# Mutating a nanobody against a cyanobacterial coiled coil protein

Target, a coiled coil domain-containing protein from Cyanophyceae: MANQLNKTLEQNAENQKRYKEKVKAQIDKIDARIDEFRAKVDQAEADGKLKYQNMLEELTAKRDAAQQKFDELQNASESAWDDLQKGFESAWQELDQSFQKAVNNF

Starting nanobody, numbered sequentially along the chain: QVQLAESGGGLVQPGGSLRLSCSASGGTFGSYTMGWYRQAPGKQRELVASITGPGLPLTNYADSVKGRFTISRDNVEKRVYLEMNNLKPEDTAVYYCNAFLGSDDYWGQGTQVTVSS

In silico complex, binder last:
């Protein structure tokens, strides 16, 4: 009984660690794409530039919101993890939508 | 409202393979994190695998299934799959499809997977 509980806790911690690693890798990739998009906005002519600026601002805001939720998740106690993960994934889905919009338009 | 229906469960020998399918109707499928959970008799429901939205996919797997199970989604057909390879008796459970976004949390009725020698 005690050994099974300890094994379950170790499995949960390893799953959480892998999840955090995957999120961090994805945020790093998104940040590289945001830098690419920002460079395109900086080089754009005046007509149309406002639309790209607005999309980039939306994407950056969603990325920052997801990062804040991720920071909370990284500091979560075991008992808070499931609820914080659900809140984080809601912010992540909004980021996904903004990212797809940016990819389709830049 | 999203409605979820699982299929593909059954009886299989240890080492065998099964592919579970979950069809979604209603709602906006592409917005949801999709997941597979399982519940063995007398145990709590546990996450098996999850996959987030189509543009920035994050997959997550329980350690007990990593390397053996693969989650995927078909956003055109609004389906989620769980490919299960090298099945073990401890994988015996009712498997549930889940769709999650914010306060929305939808579940299917479940499909039985039995791995028995």
């Amino acid at each position: 009984m005690a050994n099974q509980l300890n094994k379950t806790l170790e499995q949960n911690a390893e799953n959480q660690k892998r999840y955090k690693e995957k999120v961090k890798a994805q945020i790093d990739k998104i940040d590289a794409r945001i830098d690419e998009f920002r460079a395109k906005v900086d080089q754009a002519e005046a007509d149309g530039k406002l639309k790209y600026q607005n999309m980039l601002e939306e994407l950056t805001a969603k990325r920052d919101a997801a990062q804040q939720k991720f920071d909370e998740l990284q500091n979560a106690s075991e008992s808070a993890w499931d609820d914080l993960q659900k809140g984080f994934e809601s912010a992540w889905q909004e980021l996904d939508q903004s990212f797809q919009k940016a990819v389709n338009n830049f | 409202q999203v409605q979820l229906a699982e299929s593909g469960g059954g009886l299989v020998q240890p080492g065998g393979s099964l592919r579970l399918s979950c069809s979604a109707s209603g709602g906006t499928f592409g917005s949801y994190t999709m997941g597979w959970y399982r519940q063995a008799p007398g145990k709590q429901r546990e996450l098996v695998a999850s996959i987030t939205g189509p543009g920035l996919p994050l997959t997550n797997y329980a350690d007990s299934v990593k390397g053996r199970f693969t989650i995927s989604r078909d956003n055109v057909e609004k389906r989620v799959y769980l490919e299960m390879n090298n099945l073990k008796p401890e994988d015996t459970a009712v498997y549930y499809c889940n769709a999650f976004l914010g306060s929305d949390d939808y579940w299917g009725q479940g499909t039985q997977v039995t791995v028995s020698s």

All structures here were computed, and every statement about binding is a prediction from those models rather than a measurement.

## L56K

Binder L56, in CDR2, lay against target I30, W92, L95, D96 and F99, with backbone hydrogen bonds to W92 and D96. Lysine there was predicted to weaken binding. The mutant had no reliable docked model, but a charge probably suited this largely hydrophobic patch poorly.

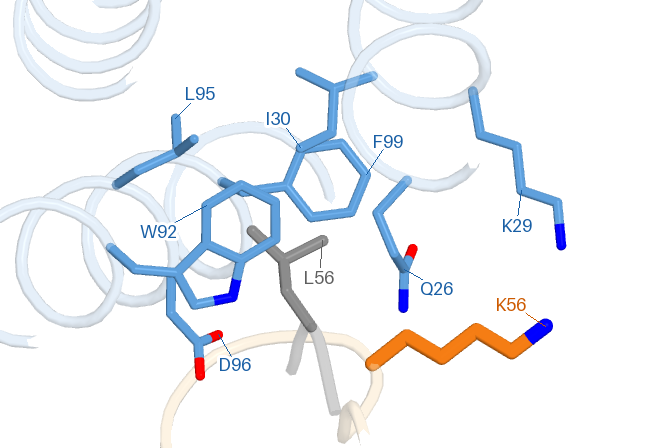
L56K overlaid on the earlier pose near target I30, W92 and F99, with the old side chain gray, the new one orange and target residues blue. Only one of the repeated predictions is pictured each time, with dashes for its possible hydrogen bonds; the text follows the consensus of the predictions, so the two can differ.

## L56I

The same leucine, with the same contacts, became isoleucine. Predicted affinity was lower, and the starting design stayed the current lead. Again the placement was uncertain. Hydrophobicity alone seemed insufficient: isoleucine branches right beside the backbone, which may have disturbed the loop's fit.

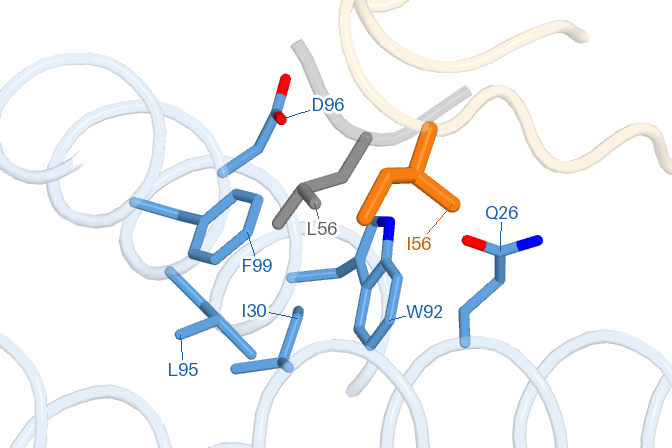
L56I overlaid on the earlier pose, with target I30, W92, L95 and F99.

## L58I

Binder L58, also in CDR2, contacted target K22, V23, Q26 and W92. Isoleucine was predicted to boost binding greatly, making this mutant the current lead. I58 kept V23 and W92 but traded K22 and Q26 for Y19. Its branching probably directed it toward a better hydrophobic fit.

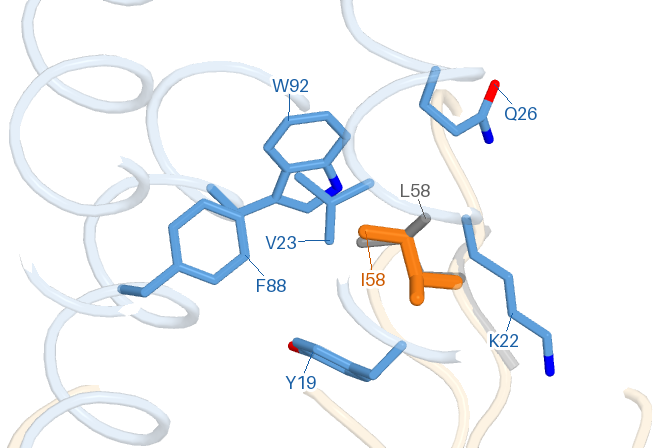
L58I among target Y19, K22, V23, Q26 and W92.

## S31D + T33L + G53P

In the current lead, CDR1's S31 hydrogen-bonded to target Q93 and Q97, T33 grazed target E89 and Q93, and the backbone of CDR2's G53 bonded to Q93. Predicted affinity was far lower for the triple mutant, which could not be docked convincingly. Proline restricts the backbone and lacks an amide hydrogen, making it a plausible culprit, but the mutations were not separated.

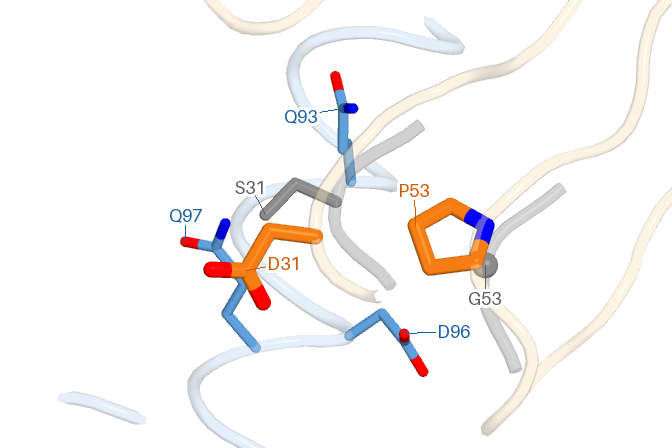
S31D and G53P beside target Q93, D96 and Q97.

## T33V

Binder T33 made only glancing contact with target E89 and Q93. Valine, which replaces its hydroxyl with a methyl, was predicted to strengthen binding and was carried forward. V33 packed against both residues, and CDR3's L101 gained contact with target S90. The methyl likely sat better against the carbon stems of those polar side chains.

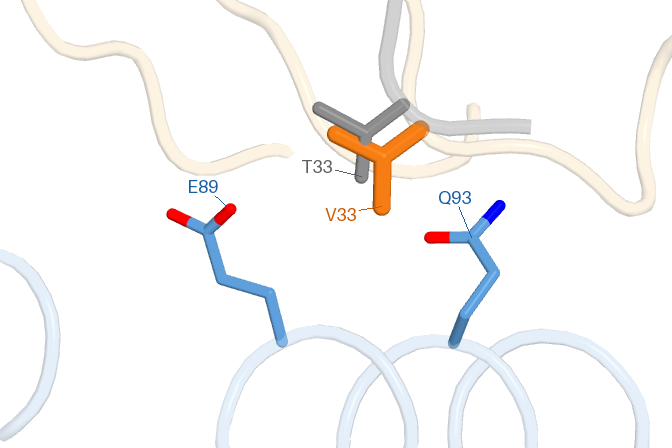
T33V next to target E89 and Q93.

## G53D

Binder G53 hydrogen-bonded to target Q93 through its backbone. Aspartate was predicted to diminish binding sharply and was dropped. No trustworthy pose emerged. The loop may have needed glycine's small size or flexibility, and an acid near target D96 could have added repulsion.

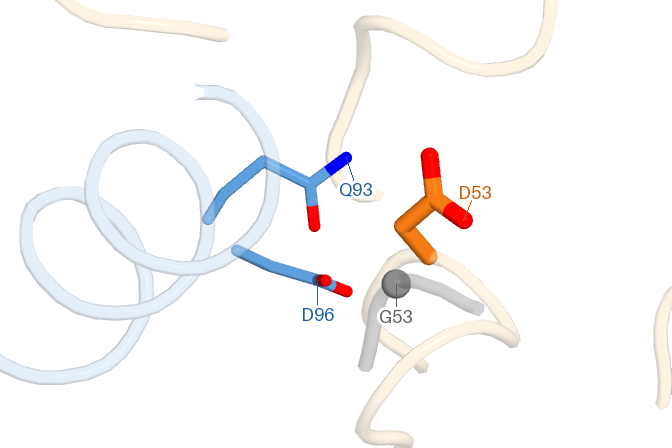
G53D near target Q93 and D96.

## T59K

CDR2's T59 hydrogen-bonded to target K22 through both backbone and side chain. With lysine, predicted affinity was lower, so threonine stayed. K59 lost those bonds and merely brushed target Y19, although binder L56 gained packing against D96. Replacing a hydrogen-bond partner of K22 with a like charge was the likely cost.

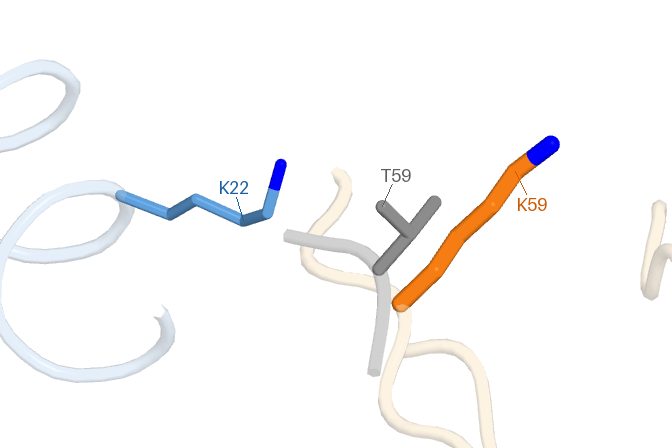
T59K with target K22.

## T52H

Binder T52, in CDR2, rested against target W92. Histidine was predicted to weaken binding severely and was not kept. The complex could not be modelled with confidence, though the ring may simply have been too large for the space beside the tryptophan.

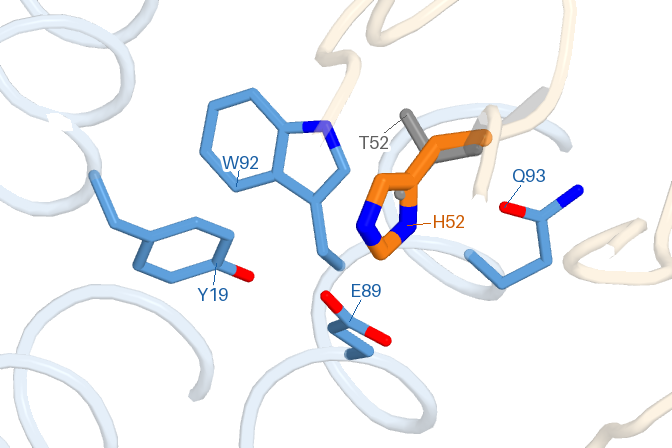
T52H overlaid on the earlier pose, with target Y19, E89, W92 and Q93.

## G53S

Binder G53, with its backbone bond to target Q93, next became serine. Predicted affinity was much lower, and the current lead stood. S53 kept that bond and even added packing and a hydrogen bond to target D96, but binder T59 lost its bonds to K22. Even a small side chain apparently shifted the loop, at a cost greater than the local gain.

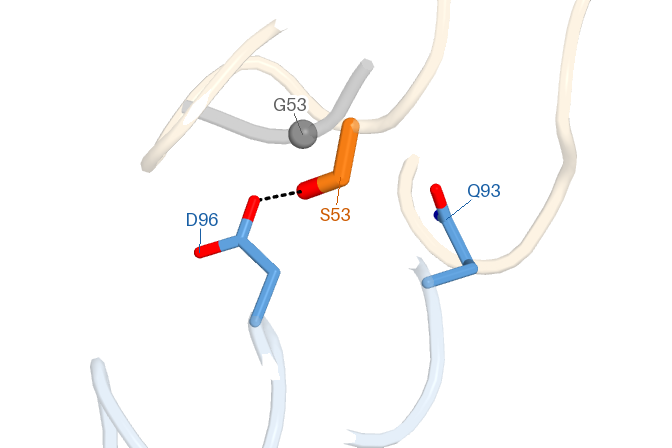
G53S beside target Q93 and D96.

## G30F + P54V + G55D

CDR1's G30 made a backbone bond to target Q93, while in CDR2, P54 touched target Q100 and G55 made a backbone bond to D96. Together the mutations were predicted to boost binding, and all joined the current lead.

The old contacts survived. V54 added a backbone bond to target D96, D55 packed against F99 and Q100, and binder V33 gained a backbone bond to Q93. Replacing proline frees an amide hydrogen, which could explain the new bond at 54, but no single mutation could be credited.

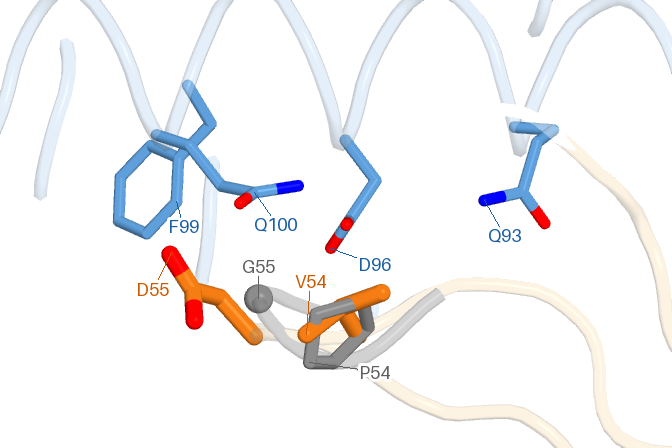
P54V and G55D with target Q93, D96, F99 and Q100.

## L56F

Binder L56 now touched target I30 and F99, with backbone bonds to Q26, W92 and D96. Predicted affinity was higher with phenylalanine, and this mutant became the current lead. F56 kept those contacts and extended its packing to target K29, R33 and W92, while binder D55 lost touch with F99. The ring probably covered more of the patch, without lysine's charge or isoleucine's branch beside the backbone.

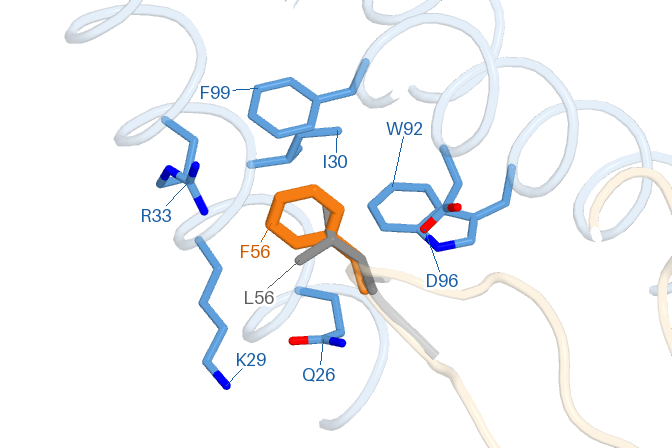
L56F among target K29, I30, R33, W92 and F99.

## P57E

CDR2's P57 made a backbone hydrogen bond to target Q26. Glutamate was predicted to diminish binding greatly, so proline remained. With no dependable pose, the cause was unclear, but proline's rigidity may have held the neighboring F56 and I58 in place.

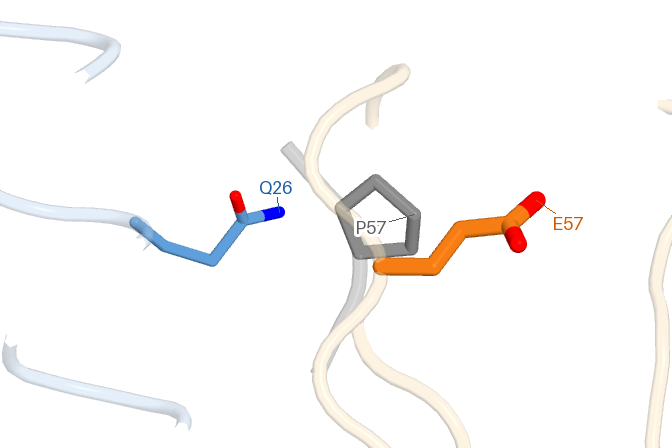
P57E overlaid on the earlier pose near target Q26.

## G53W

Binder G53, still bonded to target Q93, was changed to tryptophan. This was predicted to weaken binding drastically and was discarded. The mutant found no convincing placement. Together with aspartate and serine, it suggested that the position tolerated little beyond glycine.

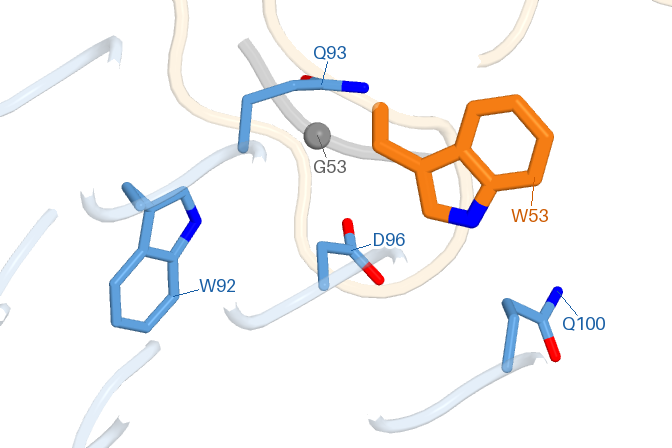
G53W with target W92, Q93, D96 and Q100.

## V33T

Binder V33 packed against target E89 and Q93 and made a backbone bond to Q93. Returning to threonine gave much lower predicted affinity, so valine stayed. T33 only skimmed those residues, and binder L101 lost its packing against Q93. As the two side chains are nearly the same shape, this again pointed to a preference for a nonpolar group.

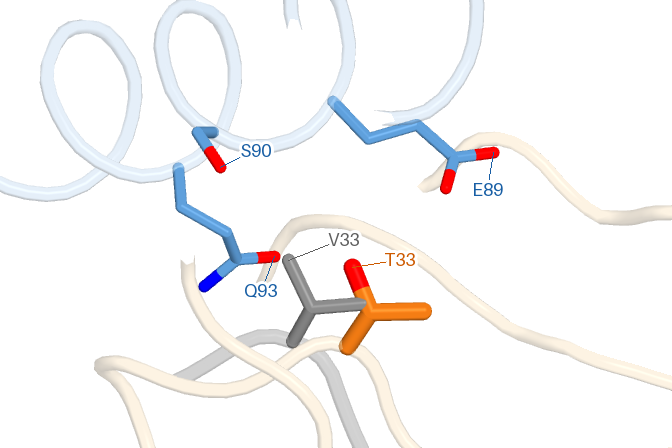
V33T near target E89, S90 and Q93.

## F100L

Binder F100, in CDR3, lay against target K86. Leucine was predicted to diminish binding steeply and was not adopted. Its docking was unreliable. The flat ring may have supported the lysine's long side chain, or shaped CDR3, in a way leucine could not.

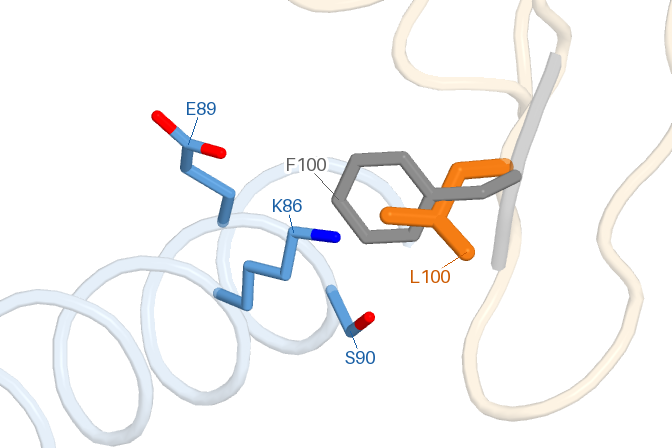
F100L overlaid on the earlier pose, with target K86, E89 and S90.

## F30K

Binder F30 contacted target Q93 only through a backbone hydrogen bond. Lysine left predicted affinity essentially unchanged, and the current lead was retained. K30 made the same bond, suggesting that the side chain mattered little.

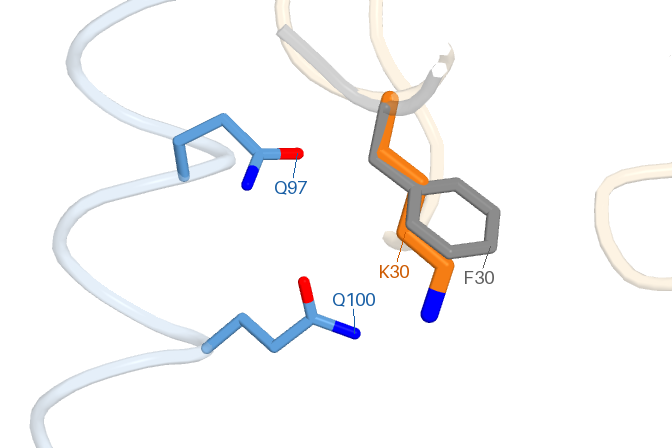
F30K near target Q97 and Q100.

## F30H

The same phenylalanine, with its backbone bond to target Q93, became histidine. Predicted binding was about the same, so F30 stayed. H30 preserved the bond, while binder V33 lost its own bond to Q93 at no evident cost. Position 30 again appeared tolerant.

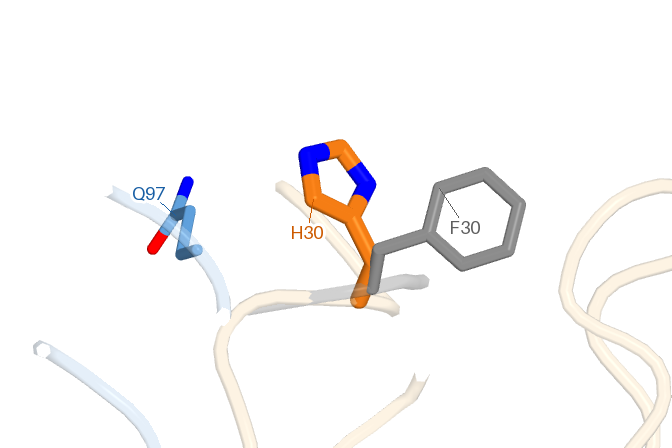
F30H near target Q97.

## S31Y

By now binder S31 lay only loosely against target Q93 and Q97. Tyrosine was predicted to leave binding much as it was and was not carried forward. Y31 did pack against Q97, but contact with a flexible polar side chain probably added little.

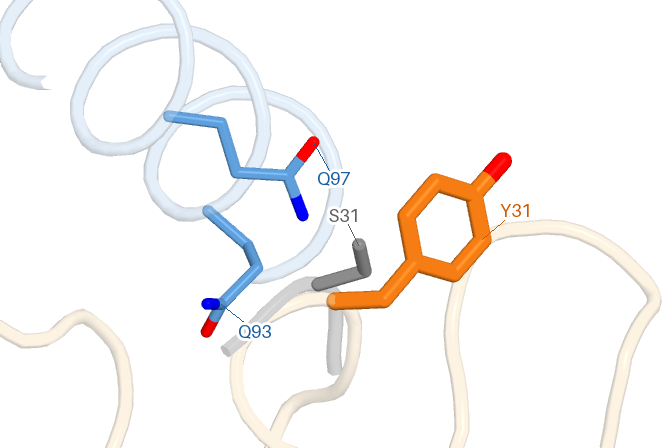
S31Y beside target Q93 and Q97.

## F56M + T59P + F100Y

Binder F56 covered target K29, I30, R33, W92 and F99, T59 hydrogen-bonded to K22, and binder F100 touched K86. The combination was predicted to weaken binding substantially, leaving the current lead in place.

M56 kept the hydrophobic patch but lost target K29, R33 and the backbone bond to Q26, and P59 scarcely reached K22. Y100 retained K86 and added a hydrogen bond to target E89. Elsewhere, binder V33 lost its bond to Q93 and I58 lost contact with F88. The losses along CDR2 were a plausible cause, though the individual effects remained unresolved.

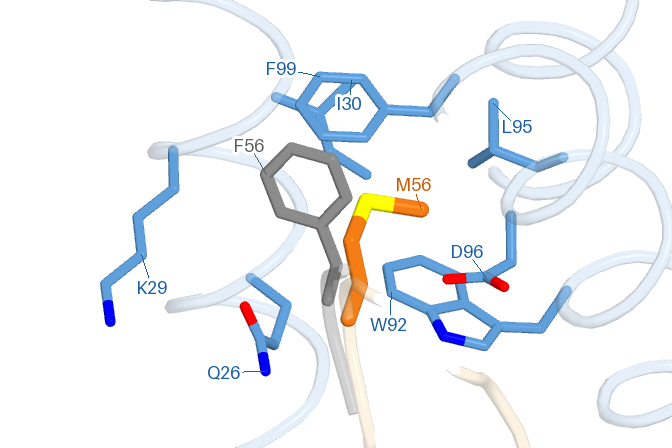
F56M among target Q26, K29, I30, W92, L95 and F99.

## What the predictions favor for this target

The best design carried G30F + T33V + P54V + G55D + L56F + L58I. Its interface was modelled confidently, and its predicted affinity was far higher than the starting nanobody's.

Final sequence: QVQLAESGGGLVQPGGSLRLSCSASGGTFFSYVMGWYRQAPGKQRELVASITGVDFPITNYADSVKGRFTISRDNVEKRVYLEMNNLKPEDTAVYYCNAFLGSDDYWGQGTQVTVSS

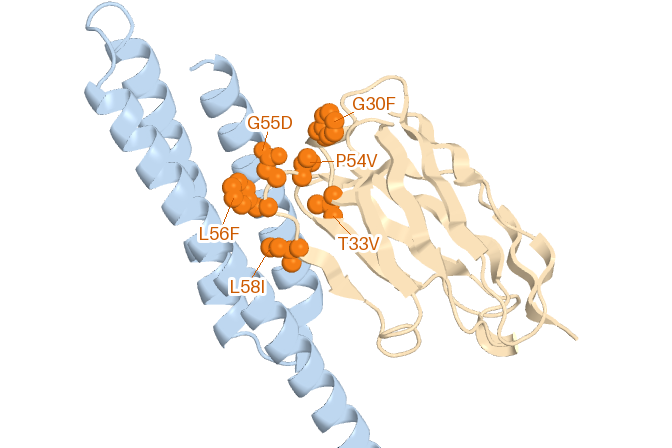
The final complex, with the target pale blue, the binder pale orange and side chains that differ from the start shown as orange spheres.

The predictions favored a CDR2 fitted closely to the target's helices around W92. That meant phenylalanine at binder 56 for the I30/W92/F99 patch, isoleucine at 58 for Y19, V23 and F88, and a compact threonine at 52. Backbone hydrogen bonds from binder 53–57 engaged target Q26, W92, Q93 and D96, with glycine preferred at 53 and proline at 57. V54 and D55 were favored only as part of a group.

Around that core, the models preferred nonpolar valine at binder 33 against target E89 and Q93, threonine at 59 to bond with K22, and phenylalanine over leucine at binder 100 against K86. Binder 30 and 31 tolerated the single mutations tried but gained nothing from them.

The predictions argued against a side chain at binder 53, a bulky ring at 52, lysine at 56 or 59, isoleucine at 56 and glutamate at 57. They also showed that a new local contact need not raise predicted affinity, especially when it came with lost contacts elsewhere in the loop.